Biochemist: What is the target, and where is the site?

Structural biologist: It is a bacterial DUF5678 domain-containing protein, possibly just one domain of it. The modelled site spans strands, loops and part of a helix.

Biochemist: The target sequence is: MEKVSLEQAKRQYAGQWLAFLVTEETPTGELLGHLIAHNRDRKELHRELRKRKVTKAYVTFAGPVVKPGYVVIL

The starting binder is a nanobody: EVQLVESGGGLVQPGGSLTLSCAASGFVSSAFARAWYRQAPGKKRELVAGIDPRGNAEYMDSVKGRFTISRDNAKNSVYLQMNSLRAEDTAVYYCATRVFEDYNLYTVWGQGTLVTVSS

Folding the sequences together gives this model.
């Protein structure tokens, strides 16, 4: 899998919920890693993560955020 | 709860030096970068320097060659060595890191330490 920044993933899938595997943080605070899944519906995203048996992912919304993202550990 | 505490600020003449320190109370993962920001009166908070877990550092252009960021993961501490200080470096300096707590990933800021560069 090619590493992408979380910001690139947010631009690509604006308006969706993202599940992102963070593998690296740059000196300027950019999160790098792999986009695991994305979905406009947060509950459907979580269902996909469970079905695929994803063990850890950072979940966040690709858009204006009122609250921070969260980590899921499965 | 994680708290960051900066120290080492003060009054210094142009051309002088200061070392800022930032210590964490509570657990902070060494897997996250550490950063120093500063905010001058009437201006936006700006990134001064950051350092990743491997020790790679990046600096804003105006401080390159004068400031050095370093970290000590065993002590959960980050430092900013400031040399050849100028009046425009006057600001409140904040350290920052990401924290994972209660399934949230967010940035923690210190309360800040004032650096004044004046004759």
């Amino acid at each position: 899998m090619e590493k992408v920044s979380l910001e690139q993933a947010k631009r690509q899938y604006a308006g969706q919920w993202l599940a992102f595997l963070v593998t690296e943080e740059t000196p300027t605070g950019e999160l790098l890693g792999h986009l695991i899944a994305h979905n406009r519906d947060r509950k459907e995203l979580h269902r996909e993560l469970r079905k695929r048996k994803v063990t850890k992912a950072y979940v966040t919304f690709a858009g204006p955020v009122v609250k921070p993202g969260y980590v899921v550990i499965l | 709860e994680v708290q960051l505490v900066e120290s080492g600020g003060g009054l210094v003449q142009p051309g002088g030096s200061l070392t800022l320190s930032c210590a964490a109370s509570g657990f902070v993962s060494s897997a996250f970068a550490r950063a120093w920001y500063r905010q001058a009166p009437g201006k936006k908070r700006e990134l001064v320097a950051g350092i990743d877990p491997r020790g790679n550092a990046e600096y804003m252009d105006s401080v390159k060659g004068r400031f050095t960021i370093s970290r000590d993961n065993a002590k959960n501490s980050v430092y900013l060595q400031m040399n050849s200080l100028r009046a425009e470096d006057t600001a409140v300096y904040y350290c920052a890191t990401r924290v994972f707590e209660d399934y949230n990933l967010y940035t923690v800021w210190g309360q800040g330490t004032l650096v004044t560069v004046s004759s």

How should I read the comparisons?

Structural biologist: All structures and outcomes are computed, with no experimental confirmation. Each step is compared with the template, the best design so far. Swaps are always in the binder, and numbering is sequential along each chain, not by an antibody scheme.

Biochemist: What does p.Phe100Gln do in CDR3?

Structural biologist: It gives a large predicted gain and becomes the template. Phe100 rests against target Val71, whereas Gln100 only grazes target Ala57 and Tyr58 in a shifted pose. Binder Tyr103 trades its backbone hydrogen bond with Val71 for packing against target His46 and Leu49, and binder Asp102 pairs backbones with Ala57. Removing the ring probably lets the loop settle elsewhere.

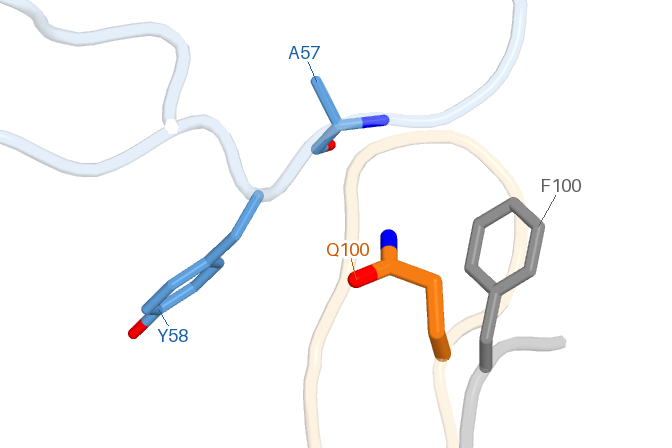
Swap p.Phe100Gln near target Ala57 and Tyr58, with the old binder laid onto the new pose, the old side chain gray, the new orange and target residues blue. The close-ups each come from a single predicted structure, whose polar contacts are dashed; the text goes by what most predictions agree on, which may be fewer bonds.

Biochemist: And p.Ala57Met in CDR2 with p.Arg98Tyr in CDR3?

Structural biologist: That is a large predicted loss, with no reliable pose. In the template, binder Ala57 only brushes target Pro27, but Arg98 forms a salt bridge with target Glu25, lies against Leu31 and hydrogen-bonds to the Gly29 backbone. Tyrosine cannot supply that charge, though either swap may contribute.

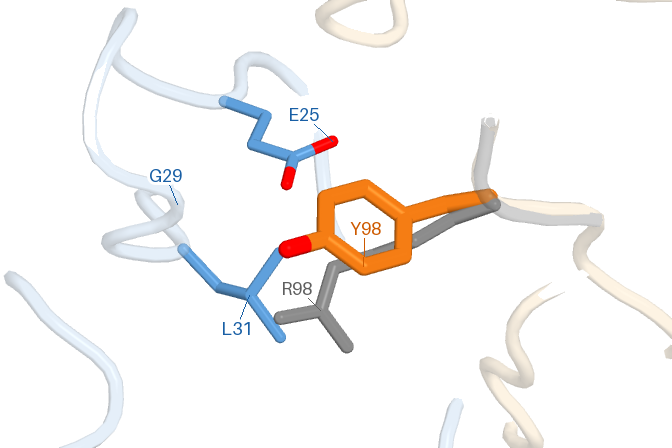
Swap p.Arg98Tyr overlaid on the template pose, with target Glu25, Gly29 and Leu31.

Biochemist: What about p.Ala33Ser in CDR1 with p.Gln100Met?

Structural biologist: Predicted binding is essentially unchanged, so the template stays. Ser33 keeps alanine's contacts with target Glu25 and adds hydrogen bonds to the backbone there and at Thr26. Met100 sits more closely against target Ala57 and Tyr58. Extra contacts need not bring a net benefit.

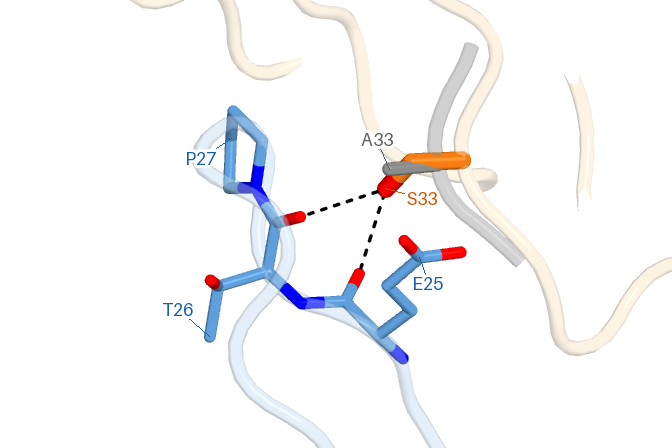
Swap p.Ala33Ser beside target Glu25, Thr26 and Pro27.

Biochemist: How do p.Gly50Ala and p.Asn56Met fare in CDR2?

Structural biologist: The variant is predicted to bind far more weakly. Ala50 presses on target Pro27, which glycine only skims, while position 56 stays marginal. Packing appears at target Thr23 and Glu24, but binder Arg98 loses its bond to target Gly29. The added bulk may nudge the interface, with neither swap isolated.

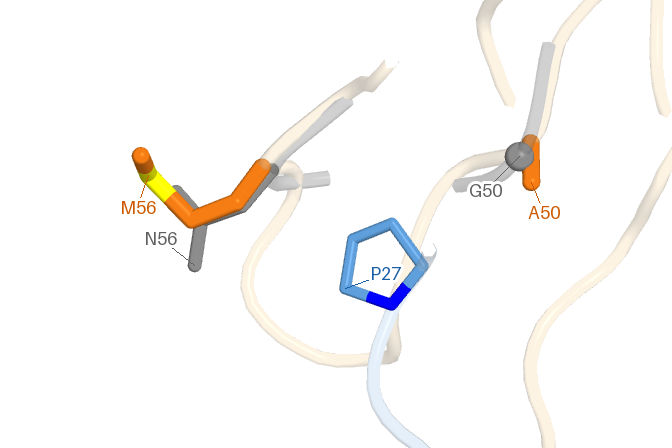
Swaps p.Gly50Ala and p.Asn56Met around target Pro27.

Biochemist: What happens with p.Ala33His and p.Tyr103Val?

Structural biologist: The pair is computed to be strongly unfavorable and cannot be placed with confidence. In the template, Tyr103 lies against target His46, Leu49, Thr55, Ala57 and Val59, and hydrogen-bonds to the backbones of Val54 and Val59. Valine probably cannot span that surface, and histidine may crowd target Glu25.

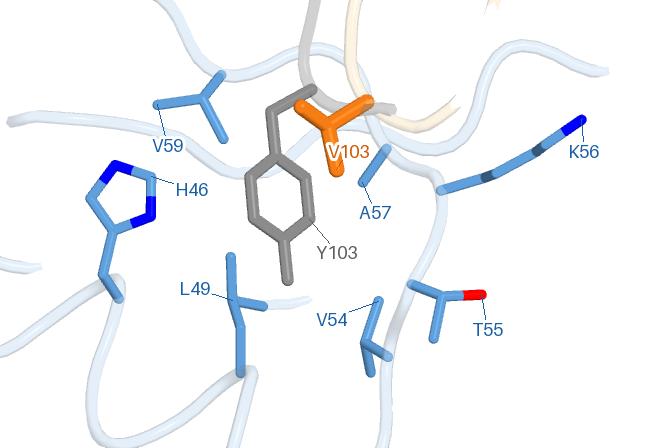
Swap p.Tyr103Val overlaid on the template pose, near target His46, Leu49 and Val59.

Biochemist: And p.Tyr103Trp alone?

Structural biologist: It brings a large predicted loss. Tryptophan reaches target Leu49, Val54, Lys56 and Ala57, but gives up His46, Thr55, Val59 and tyrosine's hydrogen bonds. Binder Asp102 also loses its backbone pairing. An aromatic ring apparently needs the appropriate shape or hydrogen-bonding group too.

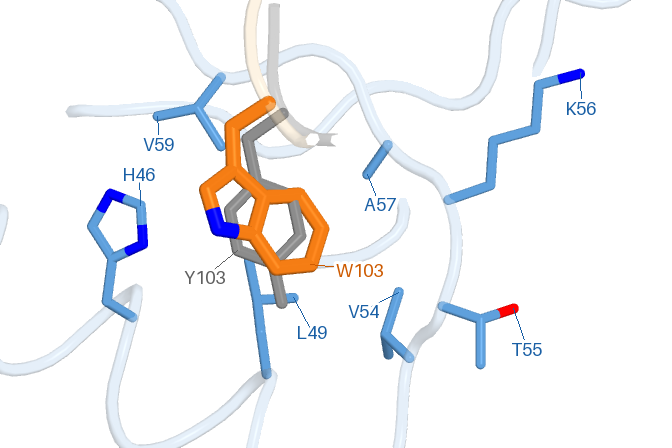
Swap p.Tyr103Trp among target His46, Leu49, Val54 to Ala57, and Val59.

Biochemist: What about p.Tyr103Glu?

Structural biologist: This variant is predicted to bind much more weakly, and no dependable pose emerges. A carboxylate is probably ill suited to the greasy surface of target Leu49 and Val59 that the ring covers.

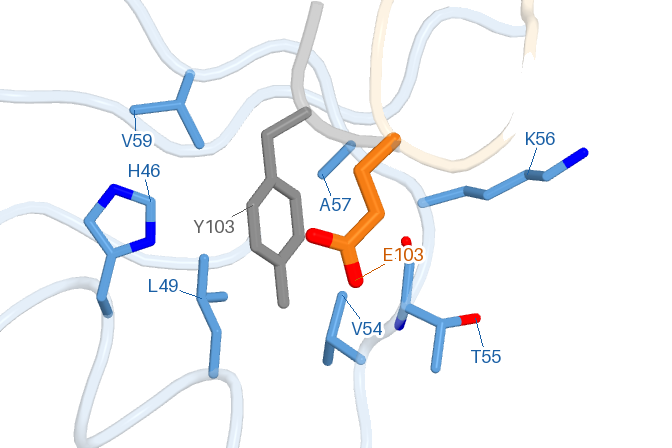
Swap p.Tyr103Glu overlaid on the template pose, near target His46, Leu49 and Val59.

Biochemist: What does p.Arg54Tyr do in CDR2?

Structural biologist: It is computed to be highly unfavorable. Both side chains merely graze target Glu24, and binder Tyr103 loses its packing with target Thr55. Positive charge near Glu24 might matter, but the contacts do not explain so large an effect.

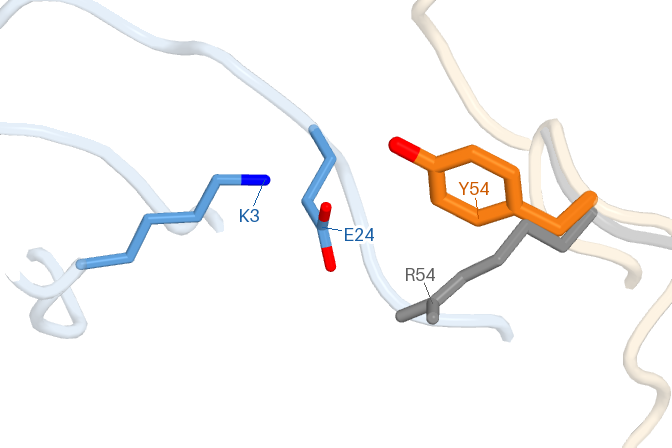
Swap p.Arg54Tyr with target Lys3 and Glu24.

Biochemist: And p.Tyr103Ala?

Structural biologist: The predicted loss is large. Tyrosine's packing vanishes, Ala103 pairs backbones with target Val71, and binder Asp102 lets go of target Ala57. This resembles the starting arrangement, suggesting that the tyrosine side chain holds CDR3 in its shifted position.

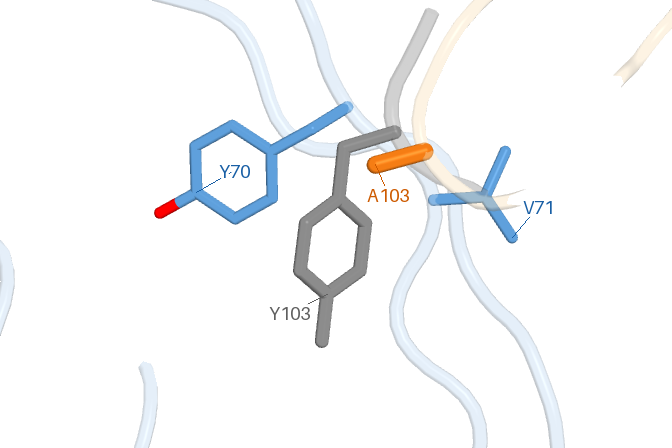
Swap p.Tyr103Ala near target Tyr70 and Val71, with the old binder laid onto the new pose.

Biochemist: How about p.Ala33Lys with p.Arg54Asn?

Structural biologist: Together they are predicted to bind far more weakly. Lys33 reaches beyond target Glu25 to Thr26 and Pro27, bonding to the proline's backbone, while Asn54 has no lasting contact. Binder Arg98 loses its bond to target Gly29, and binder Tyr103 leaves target Ala57. Crowding by lysine or removal of arginine could be responsible.

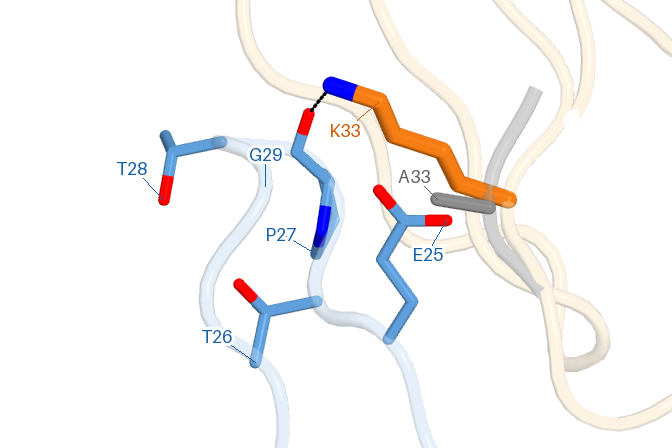
Swap p.Ala33Lys along target Glu25 to Gly29.

Biochemist: What comes of p.Asp52Arg in CDR2?

Structural biologist: A large predicted loss, with the pose uncertain. Asp52 rests on target Pro27 near the like charge of Glu24, so charge reversal looks attractive. Arginine may simply be too long for the space.

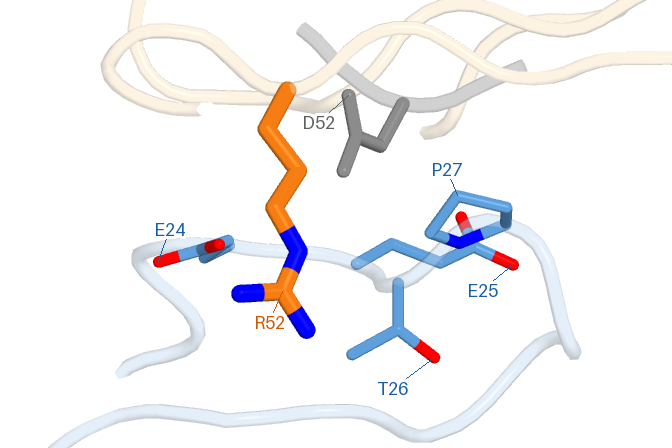
Swap p.Asp52Arg beside target Glu24 to Pro27.

Biochemist: And p.Asp52Pro?

Structural biologist: That too is computed to be strongly unfavorable. Proline still meets target Pro27, but binder Glu58 comes away from target Thr28. Its rigid ring may distort CDR2. Neither way of removing the negative charge helps.

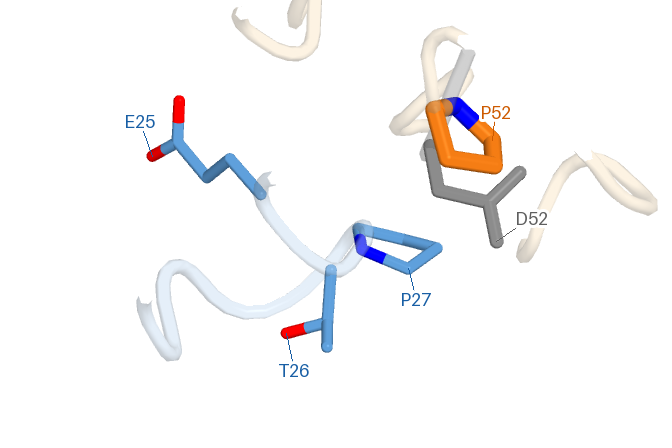
Swap p.Asp52Pro beside target Glu25, Thr26 and Pro27.

Biochemist: What does p.Arg98Ser do?

Structural biologist: It produces a large predicted loss and leaves no trustworthy pose. This step isolates the arginine. Short, neutral serine cannot form the salt bridge to target Glu25 and probably falls short of Gly29 and Leu31.

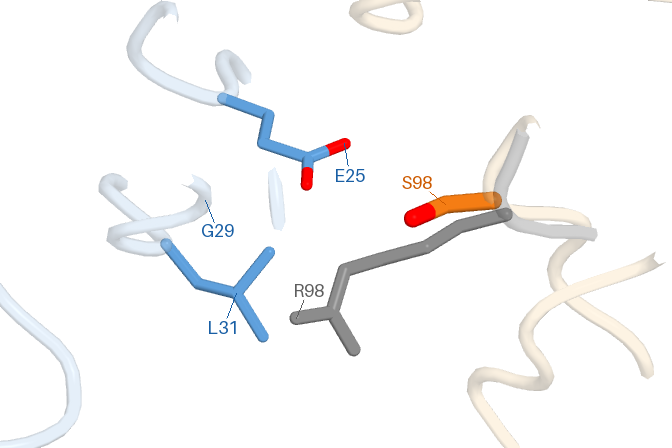
Swap p.Arg98Ser overlaid on the template pose, with target Glu25, Gly29 and Leu31.

Biochemist: What about p.Ile51Pro with p.Glu58Arg in CDR2?

Structural biologist: The variant is predicted to bind much more weakly, and its placement is unresolved. In the template, Ile51 hardly meets target Pro27, while Glu58 lies against Pro27 and Thr28. Proline could disturb the backbone, or arginine could spoil that fit.

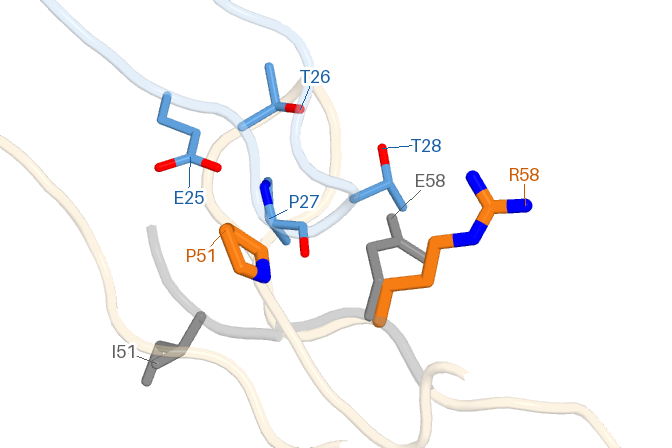
Swaps p.Ile51Pro and p.Glu58Arg overlaid on the template pose, along target Glu25 to Thr28.

Biochemist: And p.Pro53Ser in CDR2 with p.Gln100Met?

Structural biologist: This is a predicted gain, and both swaps enter the template. Pro53 skims target Glu25, whereas Ser53 makes no consistent contact. Met100 settles against target Ala57 and Tyr58, while binder Tyr103 loses its packing on that alanine. Met100 brings no net change alongside Ser33, so Ser53 may help by relaxing CDR2, but it is never tried alone.

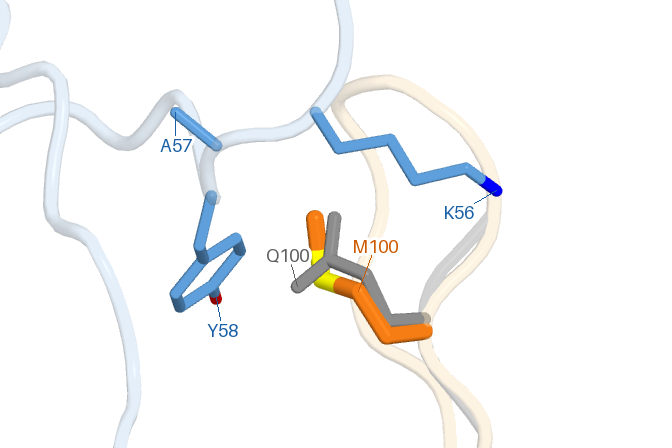
Swap p.Gln100Met with target Lys56, Ala57 and Tyr58.

Biochemist: How do p.Met100Gln and p.Asp102Gly compare with that?

Structural biologist: The variant is predicted to bind more tightly and becomes the template. Gln100 trades methionine's packing for light contact with target Lys56, Ala57 and Tyr58. Gly102 keeps the backbone bond to target Ala57, and binder Tyr103 adds packing on target Val54. Glycine may ease the loop's turn, although the swaps share the credit.

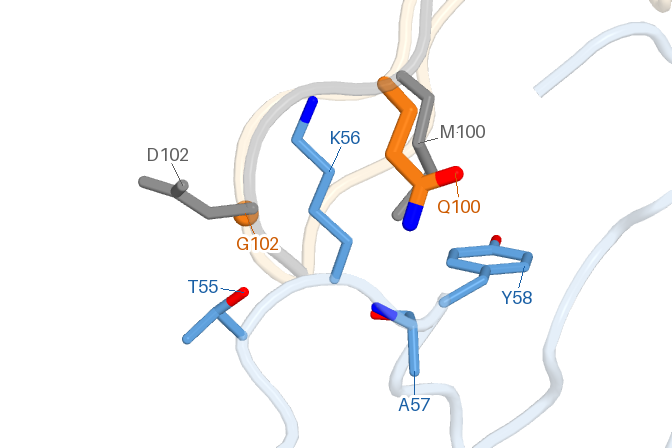
Swaps p.Met100Gln and p.Asp102Gly along target Thr55 to Tyr58.

Biochemist: What about p.Asn56Met with p.Arg98Ser?

Structural biologist: They are computed to be very unfavorable. Position 56 still only brushes target Pro27. Ser98 hydrogen-bonds to target Glu25 but lacks arginine's salt bridge and other contacts. Binder Phe32 gains packing on Glu25, yet CDR3 loses its bond to target Ala57 and its packing on Val54. The result fits the earlier loss with Ser98 alone, though Met56 may contribute.

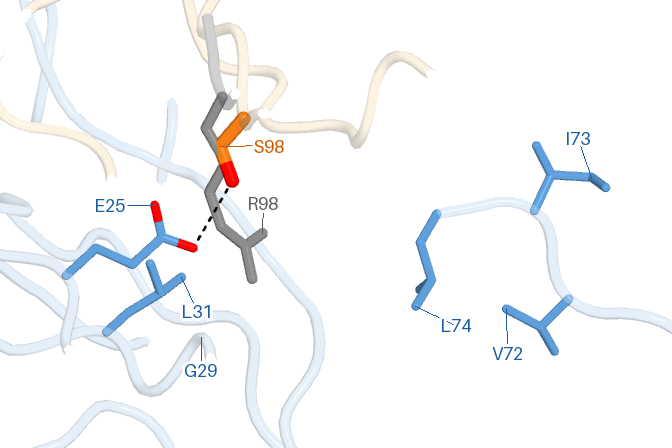
Swap p.Arg98Ser with target Glu25, Gly29, Leu31 and Val72 to Leu74.

Biochemist: And p.Ala33Tyr with p.Ala57Gly?

Structural biologist: That step gives a large predicted loss. Tyr33 keeps hold of target Glu25 and reaches Pro27, while Gly57 loses alanine's faint contact. Binder Leu47, Asp52 and Glu58 all lose their packing on the target's Pro27 and Thr28 loop. The ring may wedge that loop away, or glycine may loosen CDR2.

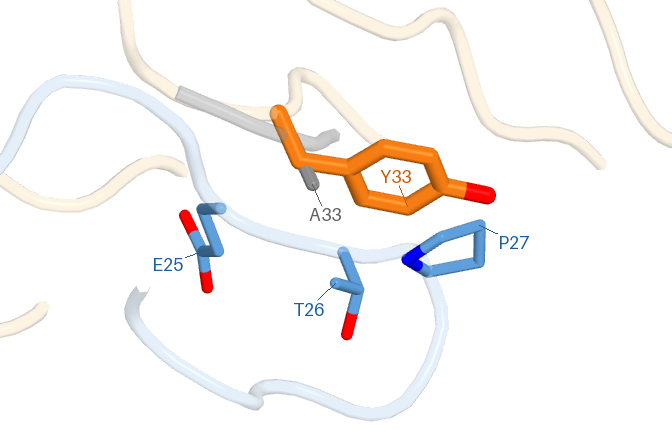
Swap p.Ala33Tyr beside target Glu25, Thr26 and Pro27.

Biochemist: Which design is best overall?

Structural biologist: The template carrying p.Pro53Ser, p.Phe100Gln and p.Asp102Gly. It shows a large predicted gain over the start, with a confidently modelled interface.

Its sequence is: EVQLVESGGGLVQPGGSLTLSCAASGFVSSAFARAWYRQAPGKKRELVAGIDSRGNAEYMDSVKGRFTISRDNAKNSVYLQMNSLRAEDTAVYYCATRVQEGYNLYTVWGQGTLVTVSS

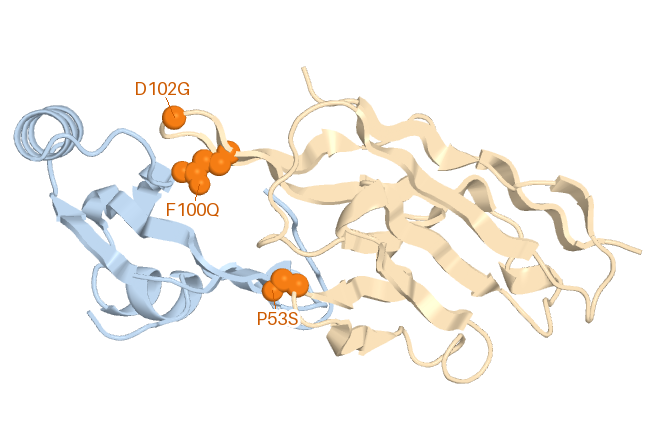
The whole final complex, with the target pale blue, the binder pale orange and side chains that differ from the start as orange spheres.

Biochemist: So what does this target want from a binder?

Structural biologist: The predictions favor anchoring through CDR3. Arg98 supplies length and positive charge for target Glu25, Gly29 and Leu31. Tyr103 covers target His46, Leu49, Val54 and Val59, and tryptophan, glutamate and alanine each fall far short. In between, the predictions favor flexible glutamine over phenylalanine at 100, tolerate methionine there, and accept glycine at 102, whose backbone bonds to target Ala57.

Around target Glu25 to Thr28, they favor a small binder residue at 33, compact Asp52, and packing from Glu58 and framework Leu47, with Ser53 and Arg54 retained nearby. They disfavor arginine or proline at 52 and tyrosine at 54. Bulk at 33 also looks worth avoiding, although that evidence comes only from paired swaps.